# Designing a nanobody against a ribonuclease P protein

The target is the protein component of ribonuclease P from Parvularcula (possibly one domain of it), part of the enzyme that trims precursor tRNA. The site spans helices, strands and neighbouring loops. All structures and outcomes here are computed, and none is measured.

Target: MALARLRRRSDFLALRHGKRASRRAFLLQALPNGTDEVRIGFTVTKKLGNAVMRNRIKRRLRAAAAAVFPEHAAPGHDYNLLARPHAATLSFPALLDDLRSALVEAGGSIPPR

Starting nanobody: QVQLQESGGGLVQAGGSLRLSCAASERTSSIVAIGWFRQAPGREREFLAQIGWKSGVTYYAESVKDRTTISRDNAKNTVYLEMNNLNADDTGIYFCAARVRSSDGFTIRFAYWGQGTQVTVSS

Folding the sequences together gives this model.
């Protein structure tokens, strides 16, 4: 079963012009997509390590996204998590906190009172 | 599966307010967010607001954020939409919808919808 994700190069290029929030483990990019669906992409470049390391980073970012986006993602937005080196090593609770705060900064979500 | 029931619609005077309820039942443990939408005659369905089921994090459509509040009552499995300063353009059918946990976690949509409640704004 394939995960839904950004596939087209044009969609990734458009995200460069969207809102963004930088954290130790990732850069979050966010852009409205003209639909009512949410799409989530992950970018892990070869600079971050060999295939084993890149797969570890992808798994950690996907797990964080699965925990946070369902409640925090705005409808009709594309999101991309561009991995940074701390993605392999940052504690998972800190990764989740960073993603929540990044969605406030770039994603427009409002924390509860 | 998840069942949603809207209430609180009806006739409202221009300049007035609406307060709608969305009661959730059946498999509510699978719900991750509730959203409110509306559909005016001849127009496409429009997103208004959403709230995270456990977190309480909110998000509002830019066009209505200045006059709209979404909230939840934890004890009643109920989400509310309040909108102030109504005008004729706010007339339409208002729906609540649920986003549920999916096996892949990455294509996130509102999968379950209430039947809708009519709101009519008169001058």
């Amino acid at each position: 079963m394939a995960l839904a994700r950004l596939r087209r190069r044009s969609d990734f290029l458009a995200l460069r012009h969207g809102k963004r929030a930088s954290r130790r483990a990732f850069l979050l990019q966010a852009l409205p997509n003209g639909t009512d669906e949410v799409r989530i992409g992950f970018t892990v470049t070869k600079k971050l390590g060999n295939a084993v390391m890149r797969n570890r980073i992808k798994r950690r970012l996907r797990a964080a996204a699965a925990a946070v986006f369902p409640e925090h993602a705005a409808p009709g937005h594309d999101y991309n998590l561009l991995a940074r080196p701390h993605a392999a090593t940052l504690s998972f609770p800190a990764l989740l906190d960073d993603l929540r705060s990044a969605l406030v900064e770039a994603g427009g979500s409002i924390p509860p009172r | 599966q998840v069942q949603l029931q809207e209430s609180g619609g009806g006739l409202v005077q221009a300049g007035g307010s609406l307060r709608l309820s969305c009661a959730a039942s059946e498999r509510t443990s699978s719900i991750v967010a509730i959203g409110w939408f509306r559909q005016a005659p001849g127009r496409e369905r429009e997103f208004l607001a959403q709230i995270g089921w456990k977190s309480g994090v909110t998000y509002y459509a830019e066009s209505v954020k200045d006059r709209t509040t979404i909230s939840r009552d934890n004890a009643k499995n109920t989400v509310y939409l309040e909108m102030n300063n109504l005008n004729a353009d706010d007339t339409g059918i208002y729906f609540c919808a649920a986003r549920v946990r999916s096996s892949d976690g990455f294509t996130i949509r509102f999968a379950y919808w209430g039947q809708g409640t009519q709101v009519t704004v008169s001058s």

Numbering is sequential along each chain, not by an antibody scheme. Each round mutates the running best, initially the starting nanobody, and is compared with it. Residues belong to the nanobody unless marked as the target's.

## Round 1

Trp53 in CDR2 grazes target Glu71, and Ile108 in CDR3 rests on target Val38 and Pro70. What does Trp53Lys/Ile108Phe do?

Result: The modelled interface improves, and both mutations are kept. Phe108 adds target Ile40 and Phe69, plus a backbone hydrogen bond with target Val38, while Lys53 stays peripheral. The ring probably fills this hydrophobic patch better, though neither mutation is tested alone.

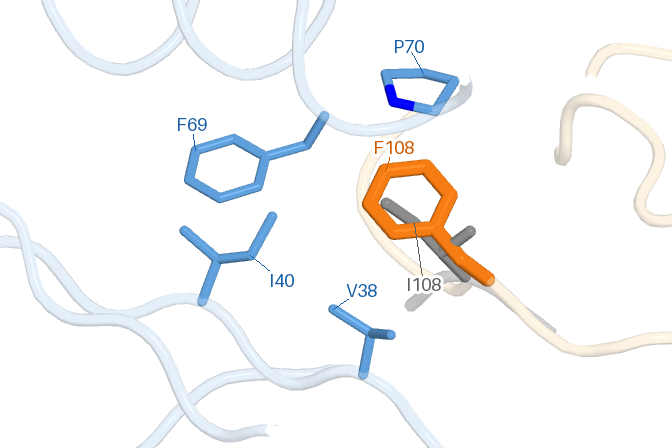
Ile108Phe beside target Val38, Ile40, Phe69 and Pro70, with the old side chain gray, the new orange and the target blue. These views use one predicted model apiece and draw its polar contacts as dashes; the description keeps to bonds found in a majority of the models.

## Round 2

In CDR2, Gly52 barely reaches target Glu71, while Ser55 hydrogen-bonds to it. How does Gly52Leu/Ser55Tyr fare?

Result: A much weaker binder is expected, with no reliable pose. Two larger side chains together may crowd the loop.

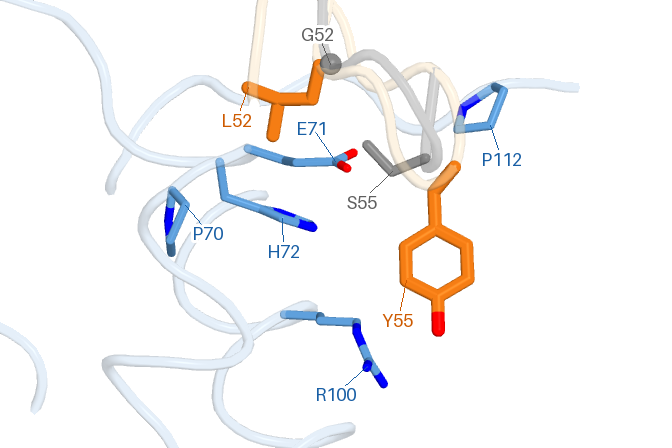
Gly52Leu/Ser55Tyr laid onto the earlier pose, near target Pro70, Glu71 and His72.

## Round 3

Val32 in CDR1 touches target Pro70, and Phe106 in CDR3 contacts target Leu3, Phe42, Arg62, Ala65 and Ala66. What follows from Val32Leu/Phe106Tyr?

Result: The modelled interface deteriorates. Leu32 keeps its contact, but Tyr106 retains only target Phe42 and Arg62. Its hydroxyl may suit this largely nonpolar pocket poorly.

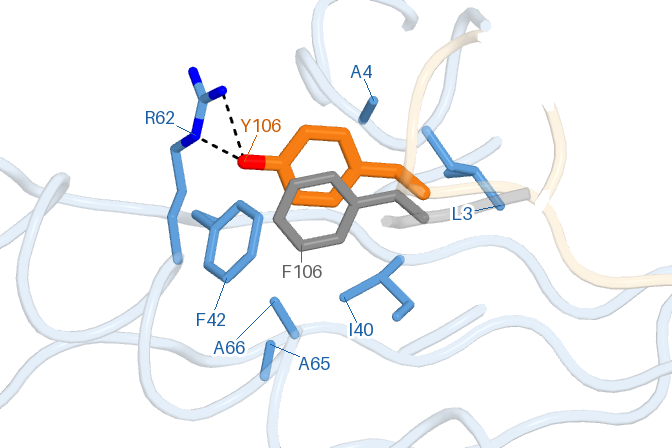
Phe106Tyr among target Leu3, Phe42, Arg62, Ala65 and Ala66.

## Round 4

Thr58 in CDR2 forms a backbone hydrogen bond with target Ile110, and Phe108 covers the hydrophobic patch. What about Thr58His/Phe108Gly?

Result: This variant is expected to be a weaker binder. Both backbone bonds survive, His58 leans on target Ile110, and Arg109 gains a salt bridge to target Glu37. These gains apparently cannot replace the packing that glycine gives up.

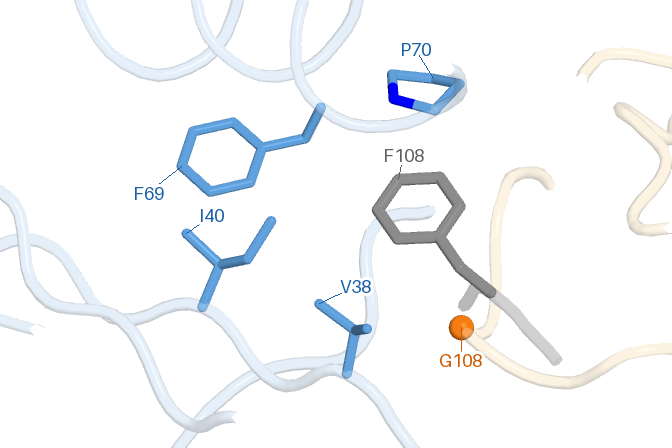
Phe108Gly beside target Val38, Ile40, Phe69 and Pro70.

## Round 5

Val32 meets target Pro70, as does Phe108, which also contacts target Val38, Ile40 and Phe69. What happens with Val32His/Phe108Tyr?

Result: A stronger binder is expected, and it becomes the running best. His32 still touches target Pro70, and Tyr108 keeps its contacts except target Phe69. Phe106 gains a backbone bond with target Ile40 but loses target Ala65 and Ala66. These mixed changes do not clearly explain the gain.

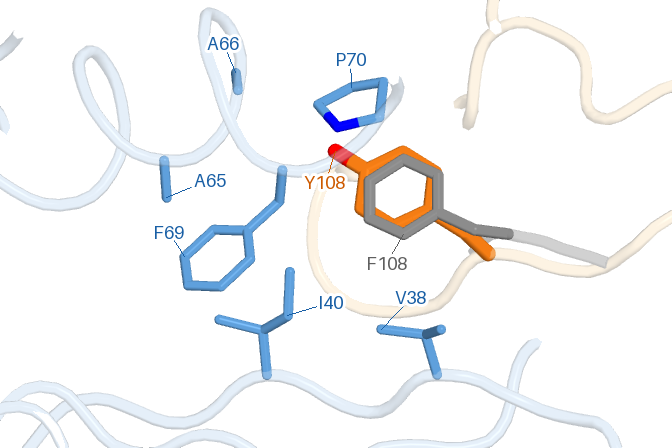
Phe108Tyr near target Val38, Ile40, Phe69 and Pro70.

## Round 6

Gly52 grazes target Glu71, and Ser55 bonds to it through both backbone and side chain. What does Gly52Ser/Ser55Phe do?

Result: The modelled interface improves, and both mutations carry forward. Ser52 now hydrogen-bonds to target Glu71, while Phe55 keeps the backbone bond. Both pack against the glutamate, as do Lys54 and Val57. Serine probably takes over the polar role while the ring adds cover.

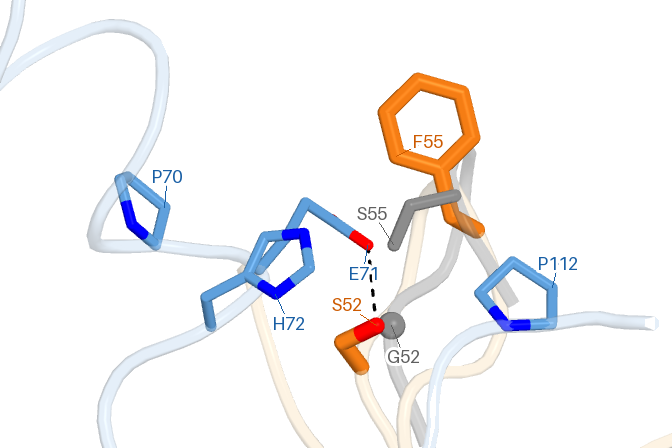
Gly52Ser/Ser55Phe beside target Pro70, Glu71 and His72.

## Round 7

Val57 in CDR2 lies against target Glu71 and His72, while Thr107 in CDR3 skims target Glu37, Val38 and Arg39. How does Val57Asp/Thr107Met fare?

Result: The modelled interface deteriorates sharply, leaving no dependable pose. Aspartate may repel target Glu71, though methionine could contribute.

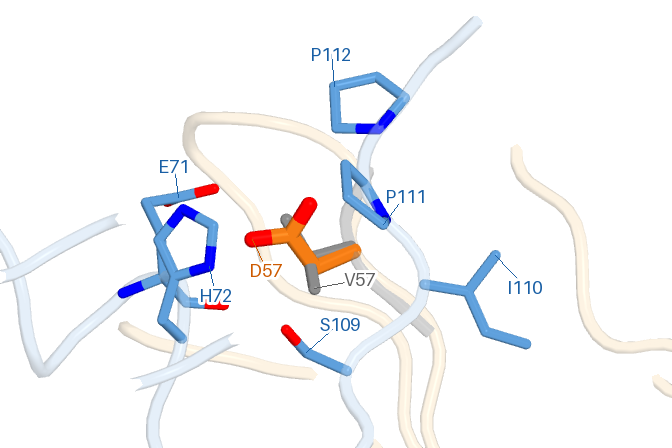
Val57Asp laid onto the earlier pose, near target Glu71 and His72.

## Round 8

Tyr59 in CDR2 rests on target Ala74, Pro75 and Gly108. Arg99 in CDR3 hydrogen-bonds to the backbone of target Pro70 and Ala73. What comes of Tyr59Val/Arg99Lys?

Result: Expected binding is far weaker, and no convincing pose emerges. Valine lacks the ring's reach, and lysine may not bridge two carbonyls as arginine can.

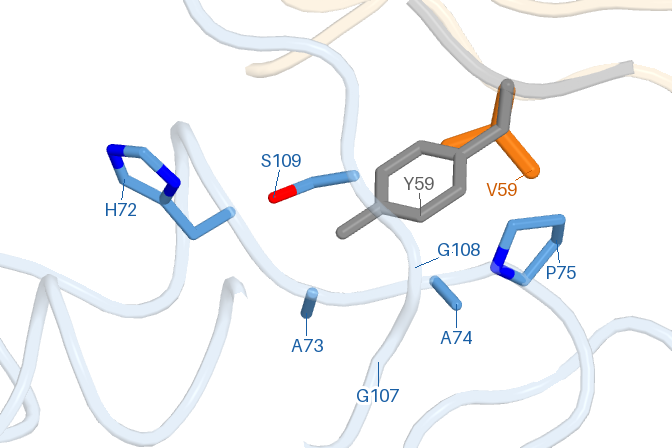
Tyr59Val laid onto the earlier pose, near target Ala74, Pro75 and Gly108.

## Round 9

Val57 touches target Glu71 and His72. In the running best, Tyr108 now contacts target Val38, Ile40, Phe69, Pro70 and Ala73. What about Val57Ser/Tyr108Arg?

Result: The modelled interface deteriorates severely, with no trustworthy placement. Serine offers less nonpolar surface, and arginine brings charge to a hydrophobic patch, so either could be responsible.

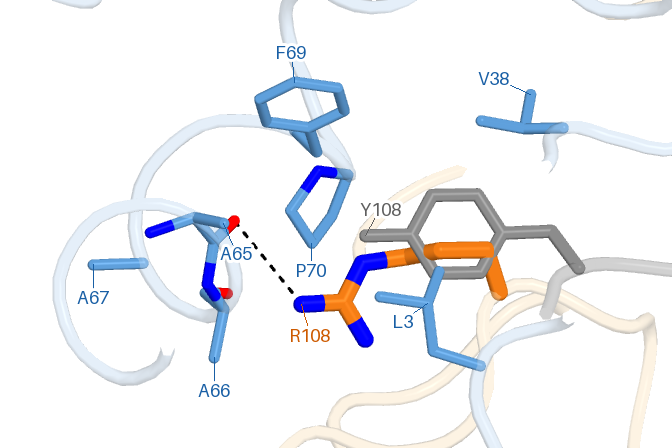
Tyr108Arg near target Val38, Phe69 and Pro70.

## Round 10

Tyr59 covers target Ala74, Pro75 and Gly108, and Arg109 in CDR3 touches target Glu37. What does Tyr59Arg/Arg109Gly do?

Result: This is expected to be a far weaker binder, and its pose is uncertain. Losing the ring may cost packing, while glycine removes a positive charge near the glutamate and may loosen CDR3.

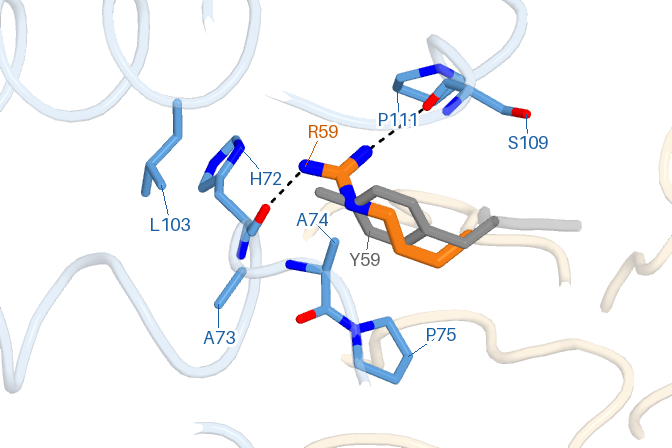
Tyr59Arg near target His72, Ala74 and Pro75.

## Round 11

Tyr108 occupies the hydrophobic patch, and Arg109 lies against target Glu37. How does Tyr108Met/Arg109Gln fare?

Result: The modelled interface deteriorates greatly. Met108 misses target Ile40 and Ala73, and Gln109 hardly reaches target Glu37. Gln50 and Thr58 also lose their hydrogen bonds to the target backbone, suggesting that the disturbance spreads to CDR2.

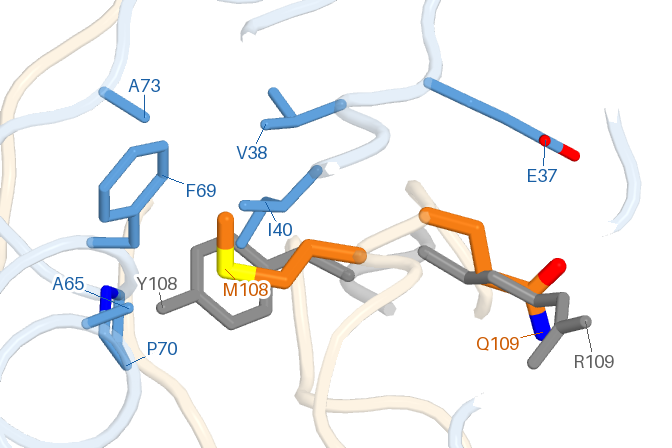
Tyr108Met/Arg109Gln near target Glu37, Val38, Ile40 and Pro70.

## Round 12

Thr58 pairs with the backbone of target Ile110, and Tyr59 contacts target Ala74, Pro75 and Gly108. What follows from Thr58Ser/Tyr59Asp?

Result: Much weaker binding is expected. Ser58 preserves the backbone bond, but Asp59 loses target Gly108. A short, charged side chain probably suits this nonpolar surface poorly.

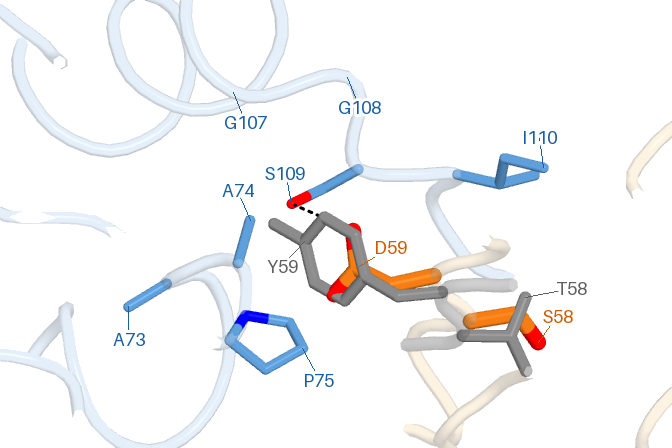
Thr58Ser/Tyr59Asp beside target Ala74, Pro75, Gly108 and Ile110.

## Round 13

Thr58 bonds to target Ile110, and Tyr108 spans the patch around target Val38. What happens with Thr58Leu/Tyr108Met?

Result: The modelled interface deteriorates. Leu58 keeps the bond and adds packing on target Ile110, but Met108 again misses target Ile40 and Ala73. The drop is smaller than in round 11, hinting that Arg109 helps, that Leu58 compensates, or both.

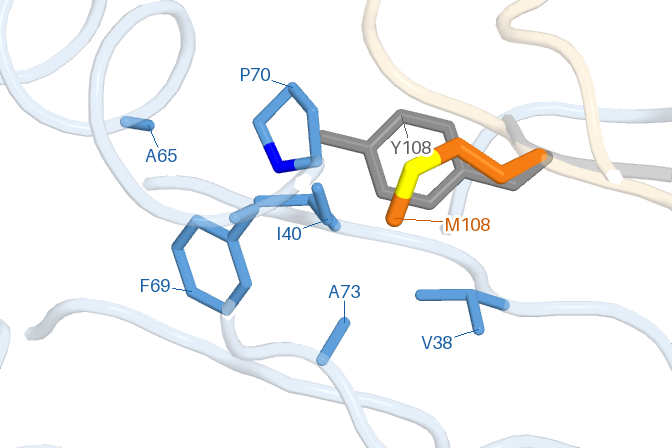
Tyr108Met among target Val38, Ile40, Phe69, Pro70 and Ala73.

## Round 14

Phe55 lies against target Glu71, and Tyr108 both packs on and bonds to target Val38. What does Phe55Ser/Tyr108Ile, a return to two starting residues, do?

Result: A far weaker binder is expected, and the pose shifts. Ser55 keeps only its backbone bond. Ile108 picks up target Leu3 but loses target Ile40, Ala73 and the bond to target Val38. The two rings may help hold the nanobody in position.

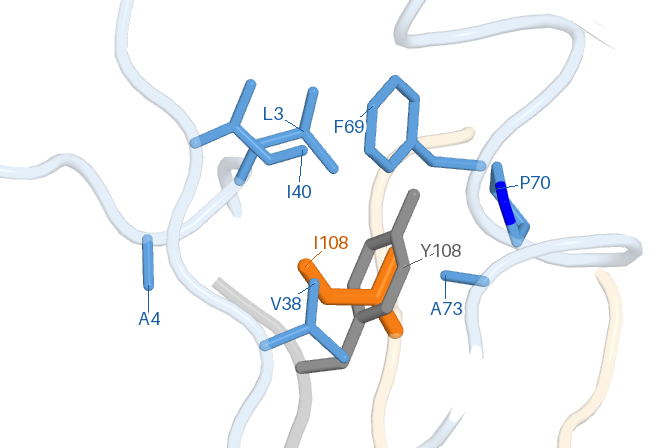
Tyr108Ile near target Leu3, Val38, Phe69 and Pro70.

## Round 15

Phe55 covers target Glu71, and Tyr59 covers target Ala74, Pro75 and Gly108. What about Phe55Arg/Tyr59Asp?

Result: The modelled interface deteriorates steeply, and no credible pose remains. Arginine could in principle pair with the glutamate, but both rings are gone. Asp59 also accompanies a large drop in round 12, making it a suspect.

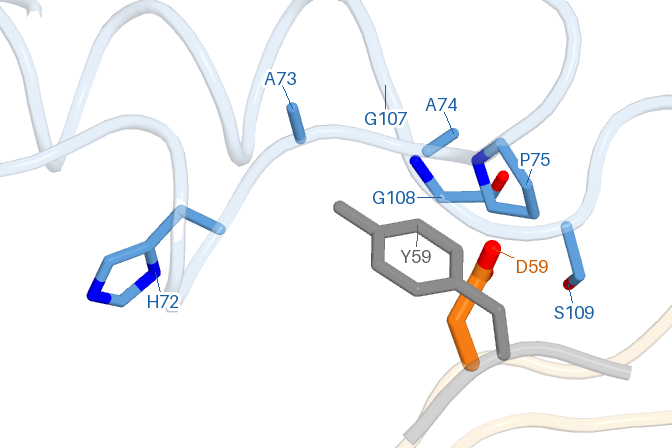
Tyr59Asp near target Ala74, Pro75 and Gly108.

## Round 16

Arg99 bonds to the backbone of target Pro70 and Ala73, and Arg109 touches target Glu37. How does Arg99Leu/Arg109Asn fare?

Result: Expected binding weakens greatly. Asn109 still touches the glutamate, but Leu99 makes no lasting contact, and Gln50 loses its bond to target Ala73. Leucine's side chain cannot donate hydrogen bonds, which probably matters here.

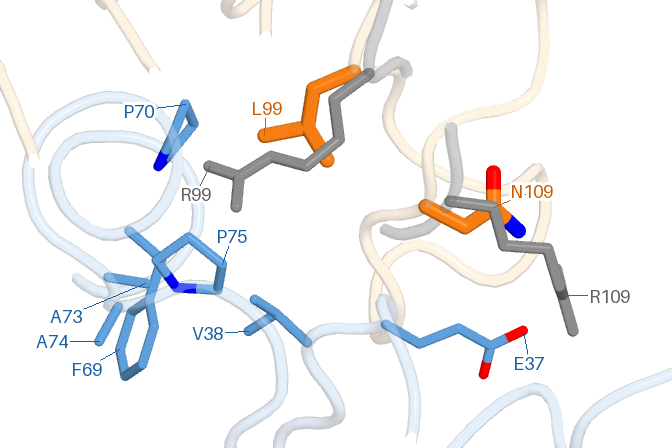
Arg99Leu/Arg109Asn near target Glu37, Pro70 and Ala73.

## Round 17

Ser52 hydrogen-bonds to target Glu71, and Tyr108 sits on the patch around target Val38. What comes of Ser52Gly/Tyr108Val?

Result: The modelled interface deteriorates markedly as the nanobody shifts. Gly52 loses the bond to the glutamate. Val108, like isoleucine, reaches target Leu3 but loses target Ile40, Ala73 and the backbone bond. Beta-branched side chains may fit this position poorly.

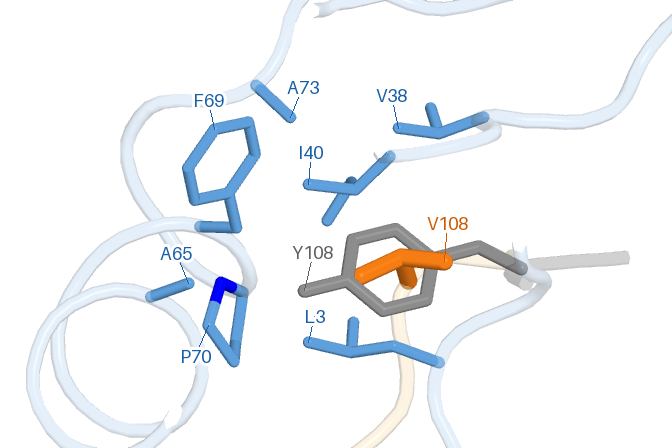
Tyr108Val near target Leu3, Val38, Phe69 and Pro70.

## Round 18

Phe55 packs against target Glu71, and Thr107 skims target Glu37, Val38 and Arg39. What does Phe55His/Thr107Ala do?

Result: This variant is expected to be a much weaker binder. His55 adds a hydrogen bond to target Glu71 and Ala107 touches target Ala4, but Lys54 loses its backbone bond and packing with the glutamate. The contacts only partly explain so large a drop.

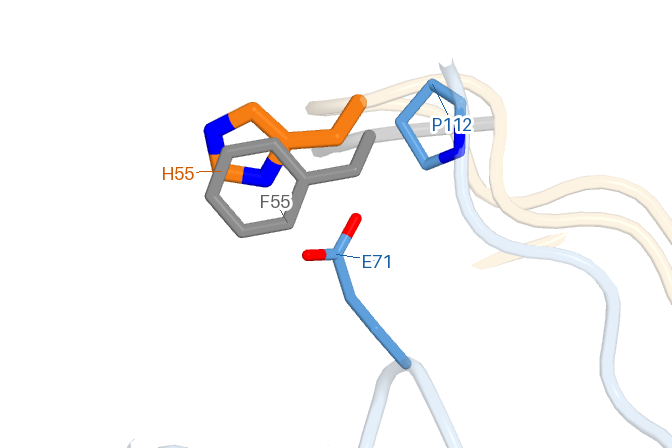
Phe55His beside target Glu71 and Pro112.

## The overall best

The round 6 design is the best overall. It carries Val32His/Gly52Ser/Trp53Lys/Ser55Phe/Ile108Tyr, has a confidently modelled interface, and is expected to be a far stronger binder than the start.

Final nanobody: QVQLQESGGGLVQAGGSLRLSCAASERTSSIHAIGWFRQAPGREREFLAQISKKFGVTYYAESVKDRTTISRDNAKNTVYLEMNNLNADDTGIYFCAARVRSSDGFTYRFAYWGQGTQVTVSS

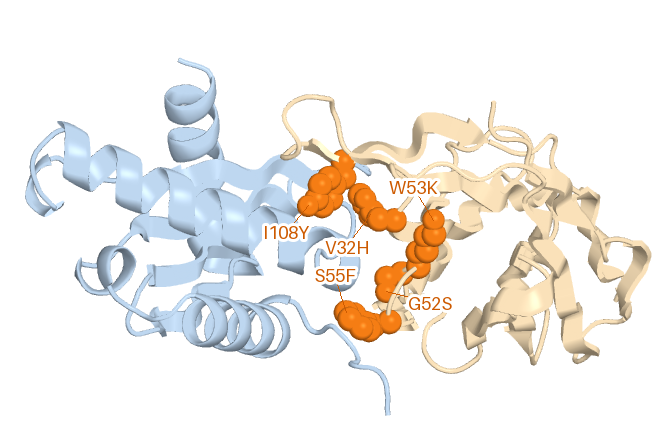
The final complex, with the target pale blue, the nanobody pale orange and side chains that differ from the start as orange spheres.

## What this target wants

Because the mutations come in pairs, single-position preferences are inferences. In CDR3, the predictions favor an aromatic ring at 108 over target Val38, Ile40, Phe69 and Pro70, and phenylalanine at 106 near target Phe42 and Arg62. They favor arginine at 99 to bond to the backbone of target Pro70 and Ala73, and arginine at 109 beside target Glu37.

In CDR2, they favor surrounding target Glu71 with a small hydrogen-bond donor at 52, phenylalanine at 55 and valine at 57, with tyrosine at 59 over target Ala74 and Pro75. Position 58 bonds to target Ile110 through its backbone, and that bond survives several side chains.

The predictions argue against small, aliphatic or charged replacements for the rings at 59 and 108, an acid beside target Glu71, and bulk at both 52 and 55. An added hydrogen bond or salt bridge does not appear to make up for lost packing.